The target is a plasmid stabilization protein from Bacteroidota, or possibly one domain of it. Its binding site combines an exposed strand with the faces of neighbouring helices.

Target sequence: MSFQIRFEQGSLLDFQEGMKYYDSISNELAERFHADFWDTIDKIKSNPLHYQKRYRNIRIVFTENFPFGVHYFIENEMIYVLRVLHTKRFFKT

Starting minibinder, 89 residues: LEWLRELSEREGFSYRIYDPRNPEDLEEIRRRFPEFYEELLKSKEPFAIMQVNDKGEQDLIFAAPDGKVYAFTGKNPAKMSEAVARLLQ

Computed backbone of the complex, before any changes:
Amino acid sequence: MSFQIRFEQGSLLDFQEGMKYYDSISNELAERFHADFWDTIDKIKSNPLHYQKRYRNIRIVFTENFPFGVHYFIENEMIYVLRVLHTKRFFKT
Amino acid sequence: LEWLRELSEREGFSYRIYDPRNPEDLEEIRRRFPEFYEELLKSKEPFAIMQVNDKGEQDLIFAAPDGKVYAFTGKNPAKMSEAVARLLQ
């Protein structure tokens, strides 16, 4: 049975902020951030249990080319994406 | 929504807007997106579900703050998620 992905409001807002930030620099940079994010989502979909839990049931996978972590947990065969945080920001939280 | 129509035409995705308070719309949501429907019953906050449909394209279904459900389908989830981000505000 394959996992589906649910994006919580926080992750939707975080992704929006990232897109706006990079688009303010250039459309090309925003497109690269976008591709990097969705590549990371694809990695999570392919093997959602592969990644180490960091706190309780929450796992973090980092985007390869941009400094973001995708924070998610798994419940009832659904992947819940909670946040998409800049690596500097989650060191403070 | 004129901006959503323009975006969908430019980026090549399709969309459908449902009002879950309308019984016919709610039944269609249940029939087309049963996993989303179950999450909709549980949820008090906006959320989105992404899934691969029977044609191998991406469905992105969004329970928006305005009380509507937006169902997007296309090959490029980024452009559909841009619409979601805008509707979230």

All structures and binding effects described here are computed, not measured. Each round applies one or more swaps to the best design so far, and swapped residues always belong to the binder.

What does P46→N + F62→V + K79→V do to the starting design? Loop residue P46 rests on target Q9, strand residue F62 meets target L12, and helix residue K79 grazes target E31.

Prediction: The variant is a far poorer predicted binder, with no reliable placement on the target. Lost loop rigidity or packing may contribute, but the three effects cannot be separated.

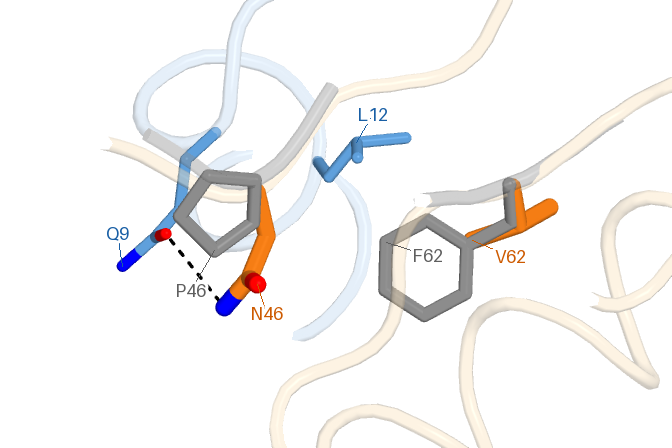
P46→N and F62→V near target Q9 and L12, with old side chains gray, new ones orange and target residues blue. Dashes in these pictures mark polar contacts in a single prediction; some don't hold up in repeat predictions, and the text doesn't count them.

How does F47→E fare? F47, in the binder's second strand, lies against target R6.

Prediction: It makes a much poorer predicted binder, and the complex is too uncertain to read. Glutamate could in principle pair with arginine, so the ring may supply packing that a charge cannot replace.

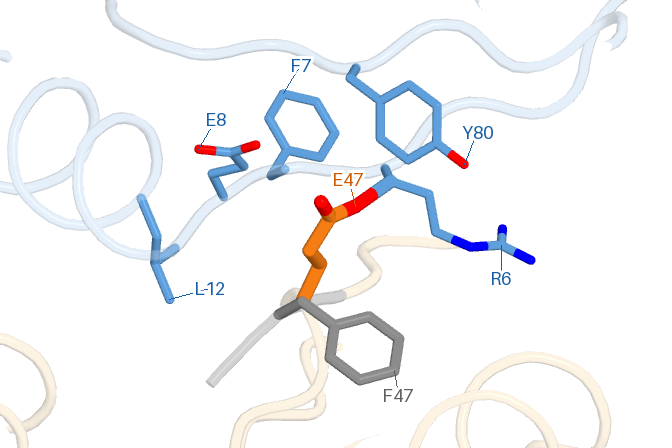
F47→E beside target R6, F7 and E8.

What follows from N76→H, at a loop position that only brushes target H34?

Prediction: This is also a far poorer predicted binder, without a dependable bound arrangement. The faint original contact does not explain so large an effect.

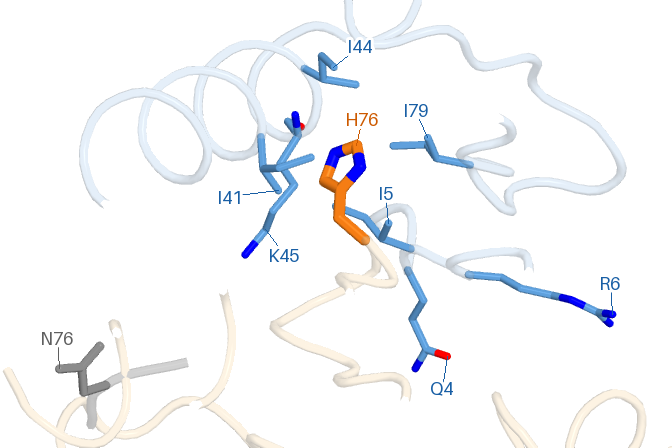
N76→H, overlaid on the earlier design's pose, with target I5, I41 and K45.

What happens with F47→Y + I49→Y + F62→Y? The first two strand residues lean on target R6, and the third on target L12.

Prediction: The result is a much poorer predicted binder that finds no convincing position, so the starting design stays. The added hydroxyl groups may be hard to bury, though no single tyrosine can be blamed.

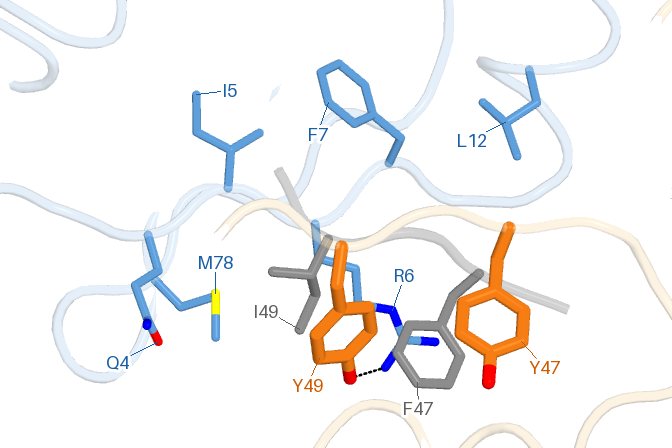
I49→Y and F47→Y near target Q4, R6 and M78.

How does M50→L affect the second strand? M50 forms a backbone hydrogen bond with target I5 and sets its side chain against target W38.

Prediction: Leucine gives a better predicted binder and is carried forward. It keeps both contacts and adds side-chain packing against target I5. Its compact, branched shape probably suits this hydrophobic patch better than flexible methionine.

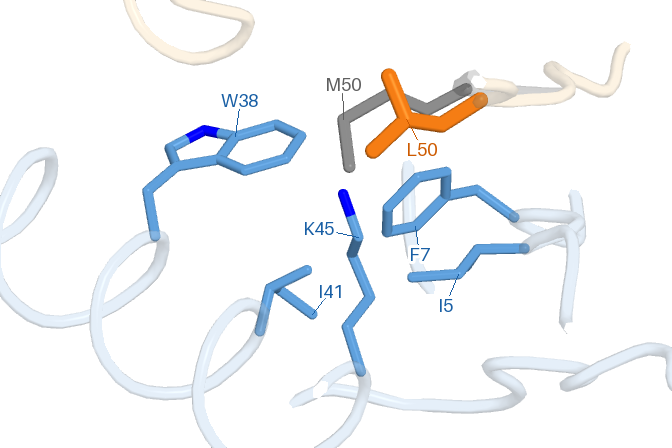
M50→L among target I5, F7 and W38.

What about I49→S next door, where isoleucine lies along target R6?

Prediction: The design becomes a poorer predicted binder, and the swap is dropped. Serine hardly reaches target I5 and R6, while binder E35 loses its contact with target Q4 and binder S43 its hydrogen bond to target R6. Serine seems too small to cover this surface.

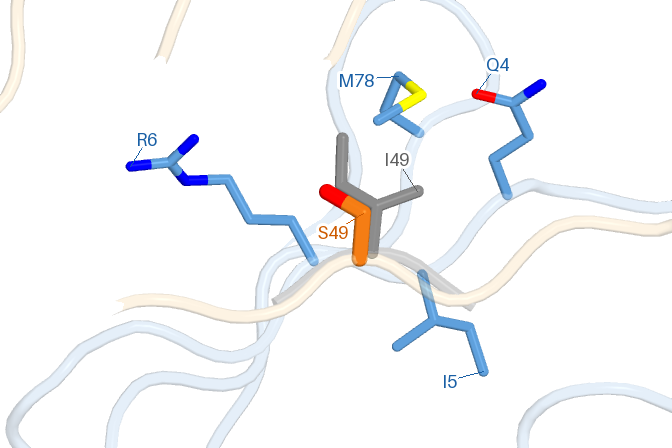
I49→S facing target Q4, I5 and R6.

What does A85→L do in the binder's fourth helix? A85 sits by target Q16, hydrogen bonding to it through the backbone.

Prediction: This variant is a far better predicted binder and becomes the best design so far. Leucine retains the bond and packs against target F15 and Q16, likely filling space between the helices that alanine leaves open.

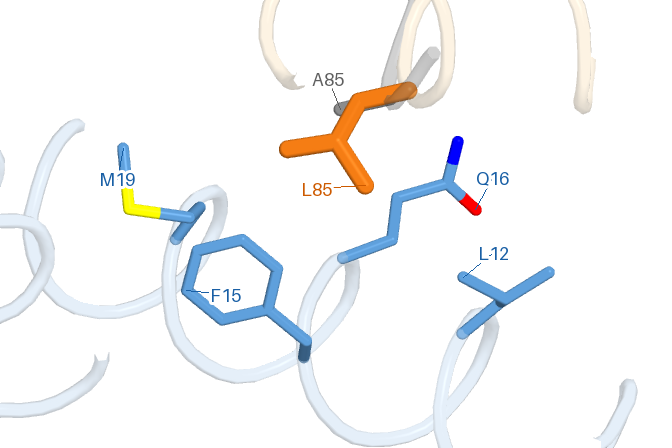
A85→L beside target F15, Q16 and M19.

How does A48→L + M80→L + E82→K compare? Strand residue A48 meets target F7 through both backbone bonding and packing. In the helix, M80 has no lasting target contact, and E82 touches target H34.

Prediction: It is about as good a predicted binder, and the swaps are not kept. L48 adds target L12 and K82 forms a salt bridge with target E31, but binder E45, L50 and F62 lose their packing on target Q9, W38 and L12, respectively. Gains and losses may cancel.

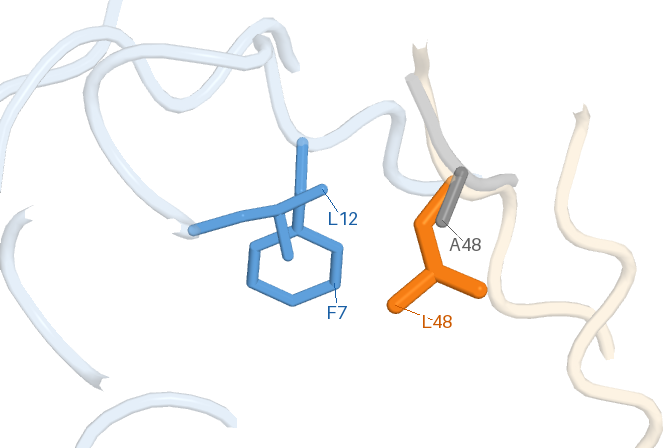
A48→L with target F7 and L12.

What comes of L88→K, where a helix leucine lies across target L12, L13 and Q16?

Prediction: Lysine makes a far poorer predicted binder, so leucine stays. The same three target residues remain in contact, which suggests that the cost lies in placing a charge against two hydrophobic leucines.

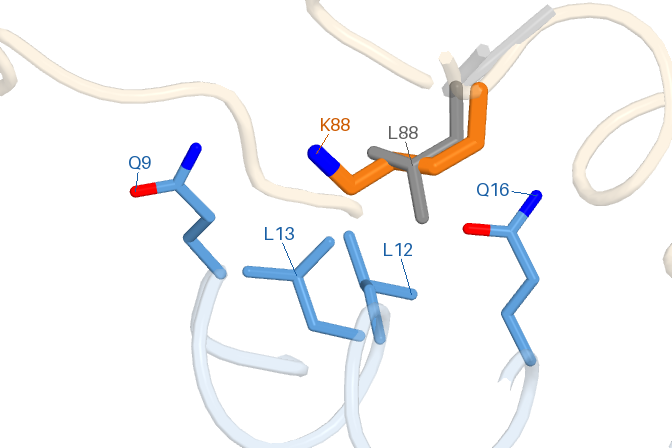
L88→K opposite target L12, L13 and Q16.

Does F62→L change anything? The ring extends from the binder's third strand to target L12.

Prediction: The variant is a comparable predicted binder, and F62 is retained. Leucine scarcely reaches target L12, but binder A48 now meets that residue, perhaps compensating, while other contacts come and go.

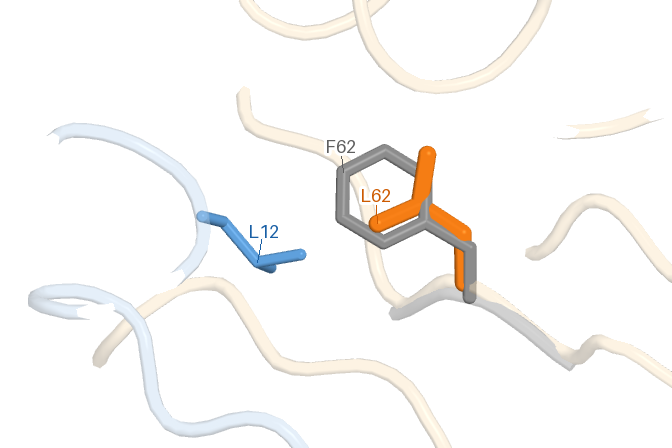
F62→L near target L12.

What is the effect of S81→K? This helix serine hydrogen bonds to target H34 and W38 and nestles against the tryptophan.

Prediction: A much poorer predicted binder results, and serine stays. Lysine still touches target W38 but makes neither hydrogen bond. The spot appears to need a short polar side chain.

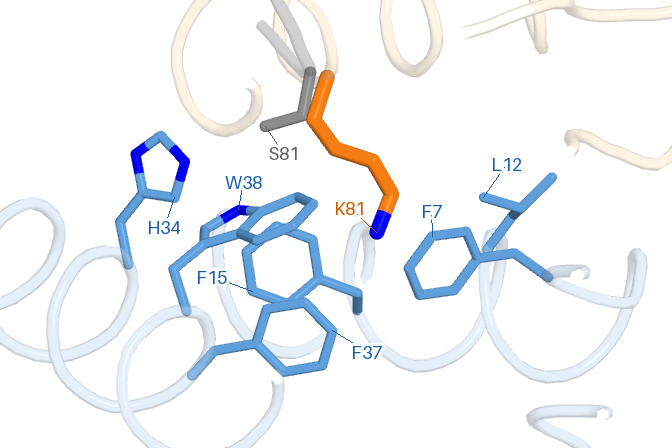
S81→K among target F15, H34 and W38.

How does F47→D play out, replacing the ring that rests on target R6 with a short acid?

Prediction: It is a far poorer predicted binder with no trustworthy placement, and is set aside. Both acids fare badly here, so the ring may support the binder's own fold as well as the interface.

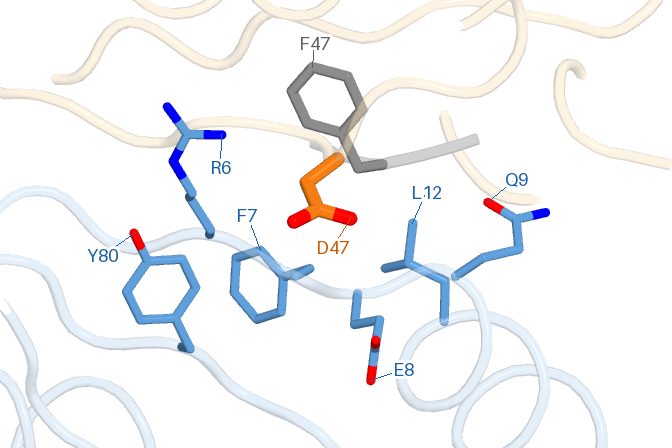
F47→D near target R6, E8 and Q9.

What does a round of I49→H + Q51→K + E82→L bring? On the strand, I49 touches target R6 and Q51 hydrogen bonds to target Q4. On the helix, E82 lies against target H34.

Prediction: Together they give a better predicted binder, and all three are carried forward. H49 hydrogen bonds to target Q4 and R6 and packs against target R6 and M78. K51 touches target Q4 without the former bond, L82 stays on target H34, and binder L85 now reaches target M19. Histidine's mix of bulk and polarity may help, but no variant isolates it.

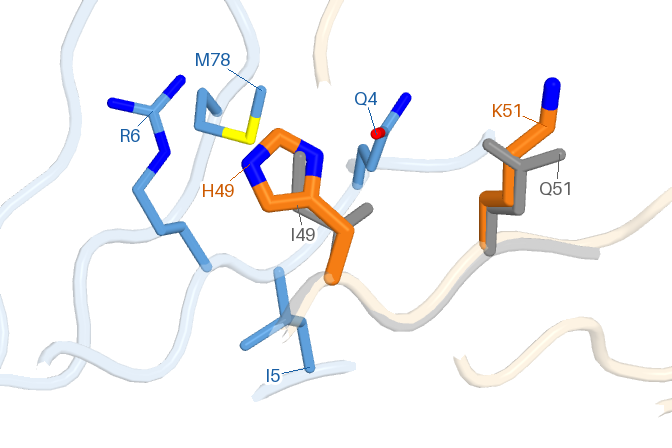
I49→H and Q51→K along target Q4, R6 and M78.

Where does L50→K lead? The leucine bonds to the backbone of target I5 and fits against target I5 and W38.

Prediction: This is a poorer predicted binder and is not kept. Lysine preserves those contacts but sits close to target K45, which loses its hydrogen bond with binder Q58. Repulsion between the positive charges is a likely cause.

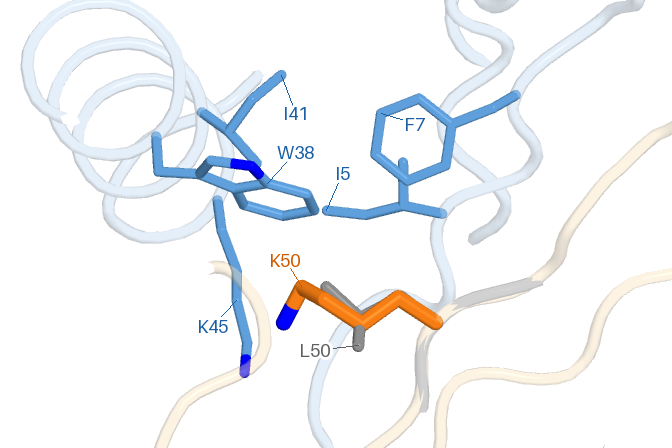
L50→K near target I5, W38 and K45.

How does A48→G + L50→F + A78→S turn out? A48 packs against target F7 and L50 against target I5 and W38. Helix residue A78 touches target W38 and makes a backbone hydrogen bond to target H34.

Prediction: The combination is a far poorer predicted binder and is discarded. F50 adds contact with target K45 and S78 with target H34, but G48 no longer packs against target F7. Hydrogen bonds from binder H49 to target R6 and binder Q58 to target K45 also disappear. Glycine may loosen the strand, though its share of the loss is unknown.

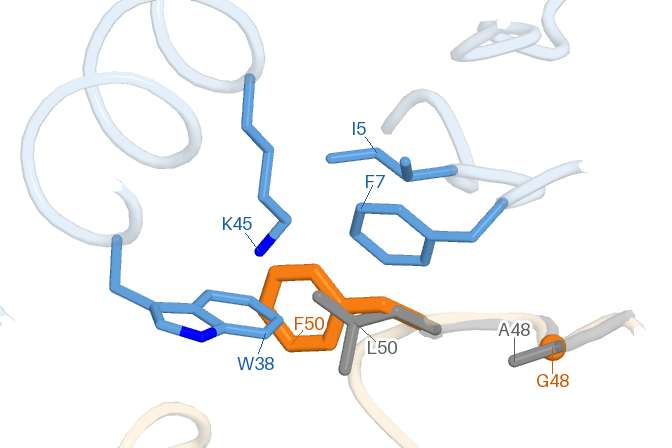
L50→F and A48→G beside target I5, F7 and W38.

What does L82→R do at the helix position next to target H34?

Prediction: It is neither a better nor a poorer predicted binder, so leucine remains. Arginine keeps that contact and adds a salt bridge to target E31, while binder L50 slips off target W38. A salt bridge exposed to water may be worth little.

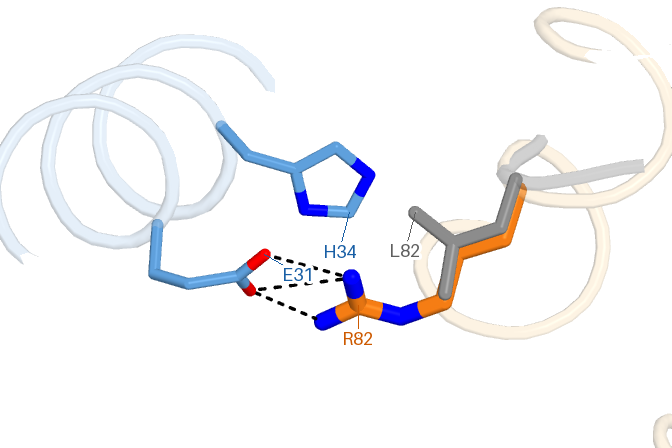
L82→R with target E31 and H34.

How about F62→I, which puts a branched side chain where the ring meets target L12?

Prediction: The variant is a similar predicted binder and is not adopted. Isoleucine has no consistent target contact, and binder A48 again picks up target L12. The ring's own contact therefore seems dispensable.

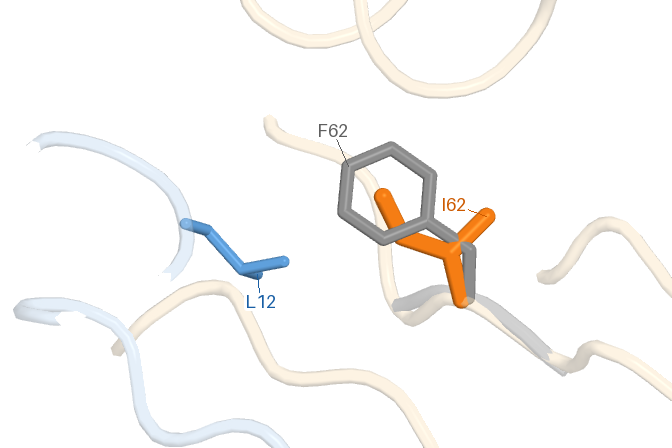
F62→I near target L12.

What does L50→F do alone, in place of the leucine against target I5 and W38?

Prediction: Phenylalanine gives a poorer predicted binder, and leucine stays. The ring additionally reaches target I41 and K45, yet the bond from binder Q58 to target K45 is lost. The extra contacts may reflect crowding more than fit.

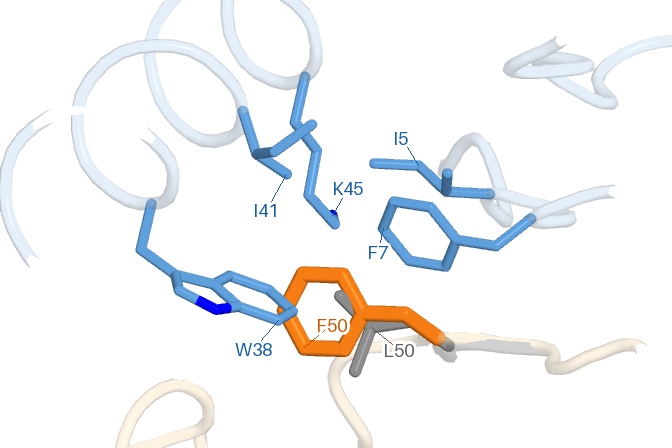
L50→F among target I5, W38, I41 and K45.

What happens with E45→L, in the loop that touches target Q9?

Prediction: It is roughly as good a predicted binder, and glutamate is retained. L45 makes a backbone hydrogen bond to target Q9 and binder P46 reaches target L12, but binder H49 loses target M78, among other shifts. These exchanges appear to balance.

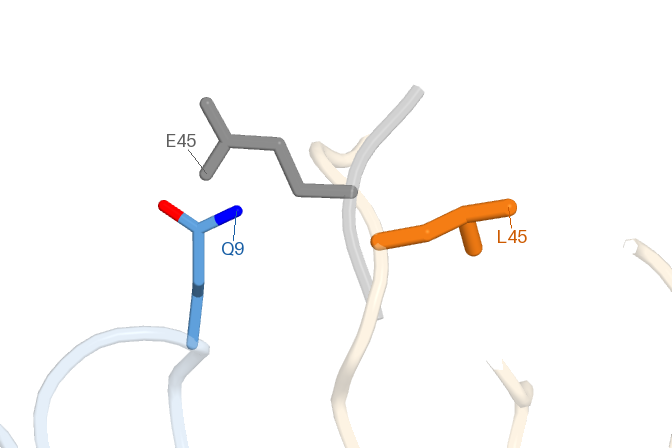
E45→L beside target Q9.

The best design overall carries M50→L + A85→L + I49→H + Q51→K + E82→L. It is a far better predicted binder than the start, with a confidently modelled interface.

Final sequence: LEWLRELSEREGFSYRIYDPRNPEDLEEIRRRFPEFYEELLKSKEPFAHLKVNDKGEQDLIFAAPDGKVYAFTGKNPAKMSLAVLRLLQ

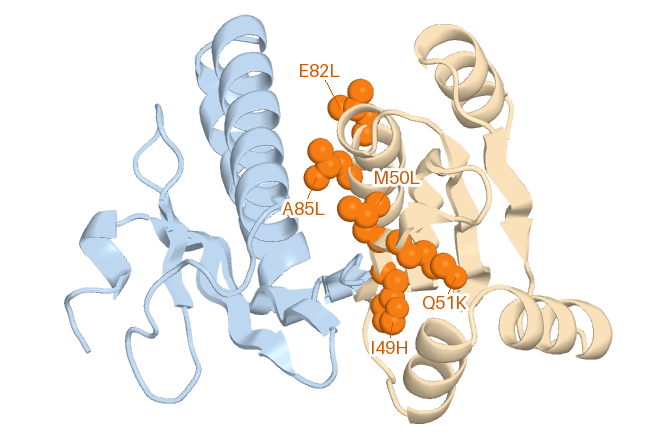
The whole final complex, with the target pale blue, the binder pale orange and side chains that differ from the start as orange spheres.

The predictions favor a binder that pairs one strand with the target's strand and lays a helix across the target's helices. On the strand, binder positions 48 and 50 make backbone bonds to target F7 and I5. Leucine is the preferred side chain of those tried at 50, and phenylalanine at 47. Position 49 appears to need enough bulk to cover target R6, with histidine favored in the company of K51 and L82.

On the binder's helix, the predictions favor leucine at 85 against target F15 and Q16, leucine at 88 against target L12 and L13, and a small hydrogen-bonding serine at 81 for target H34 and W38. Binder positions 45, 62 and 82 tolerate some variety. The changes to avoid are acids at 47, serine at 49, lysine or phenylalanine at 50, histidine at 76, and lysine at 81 or 88.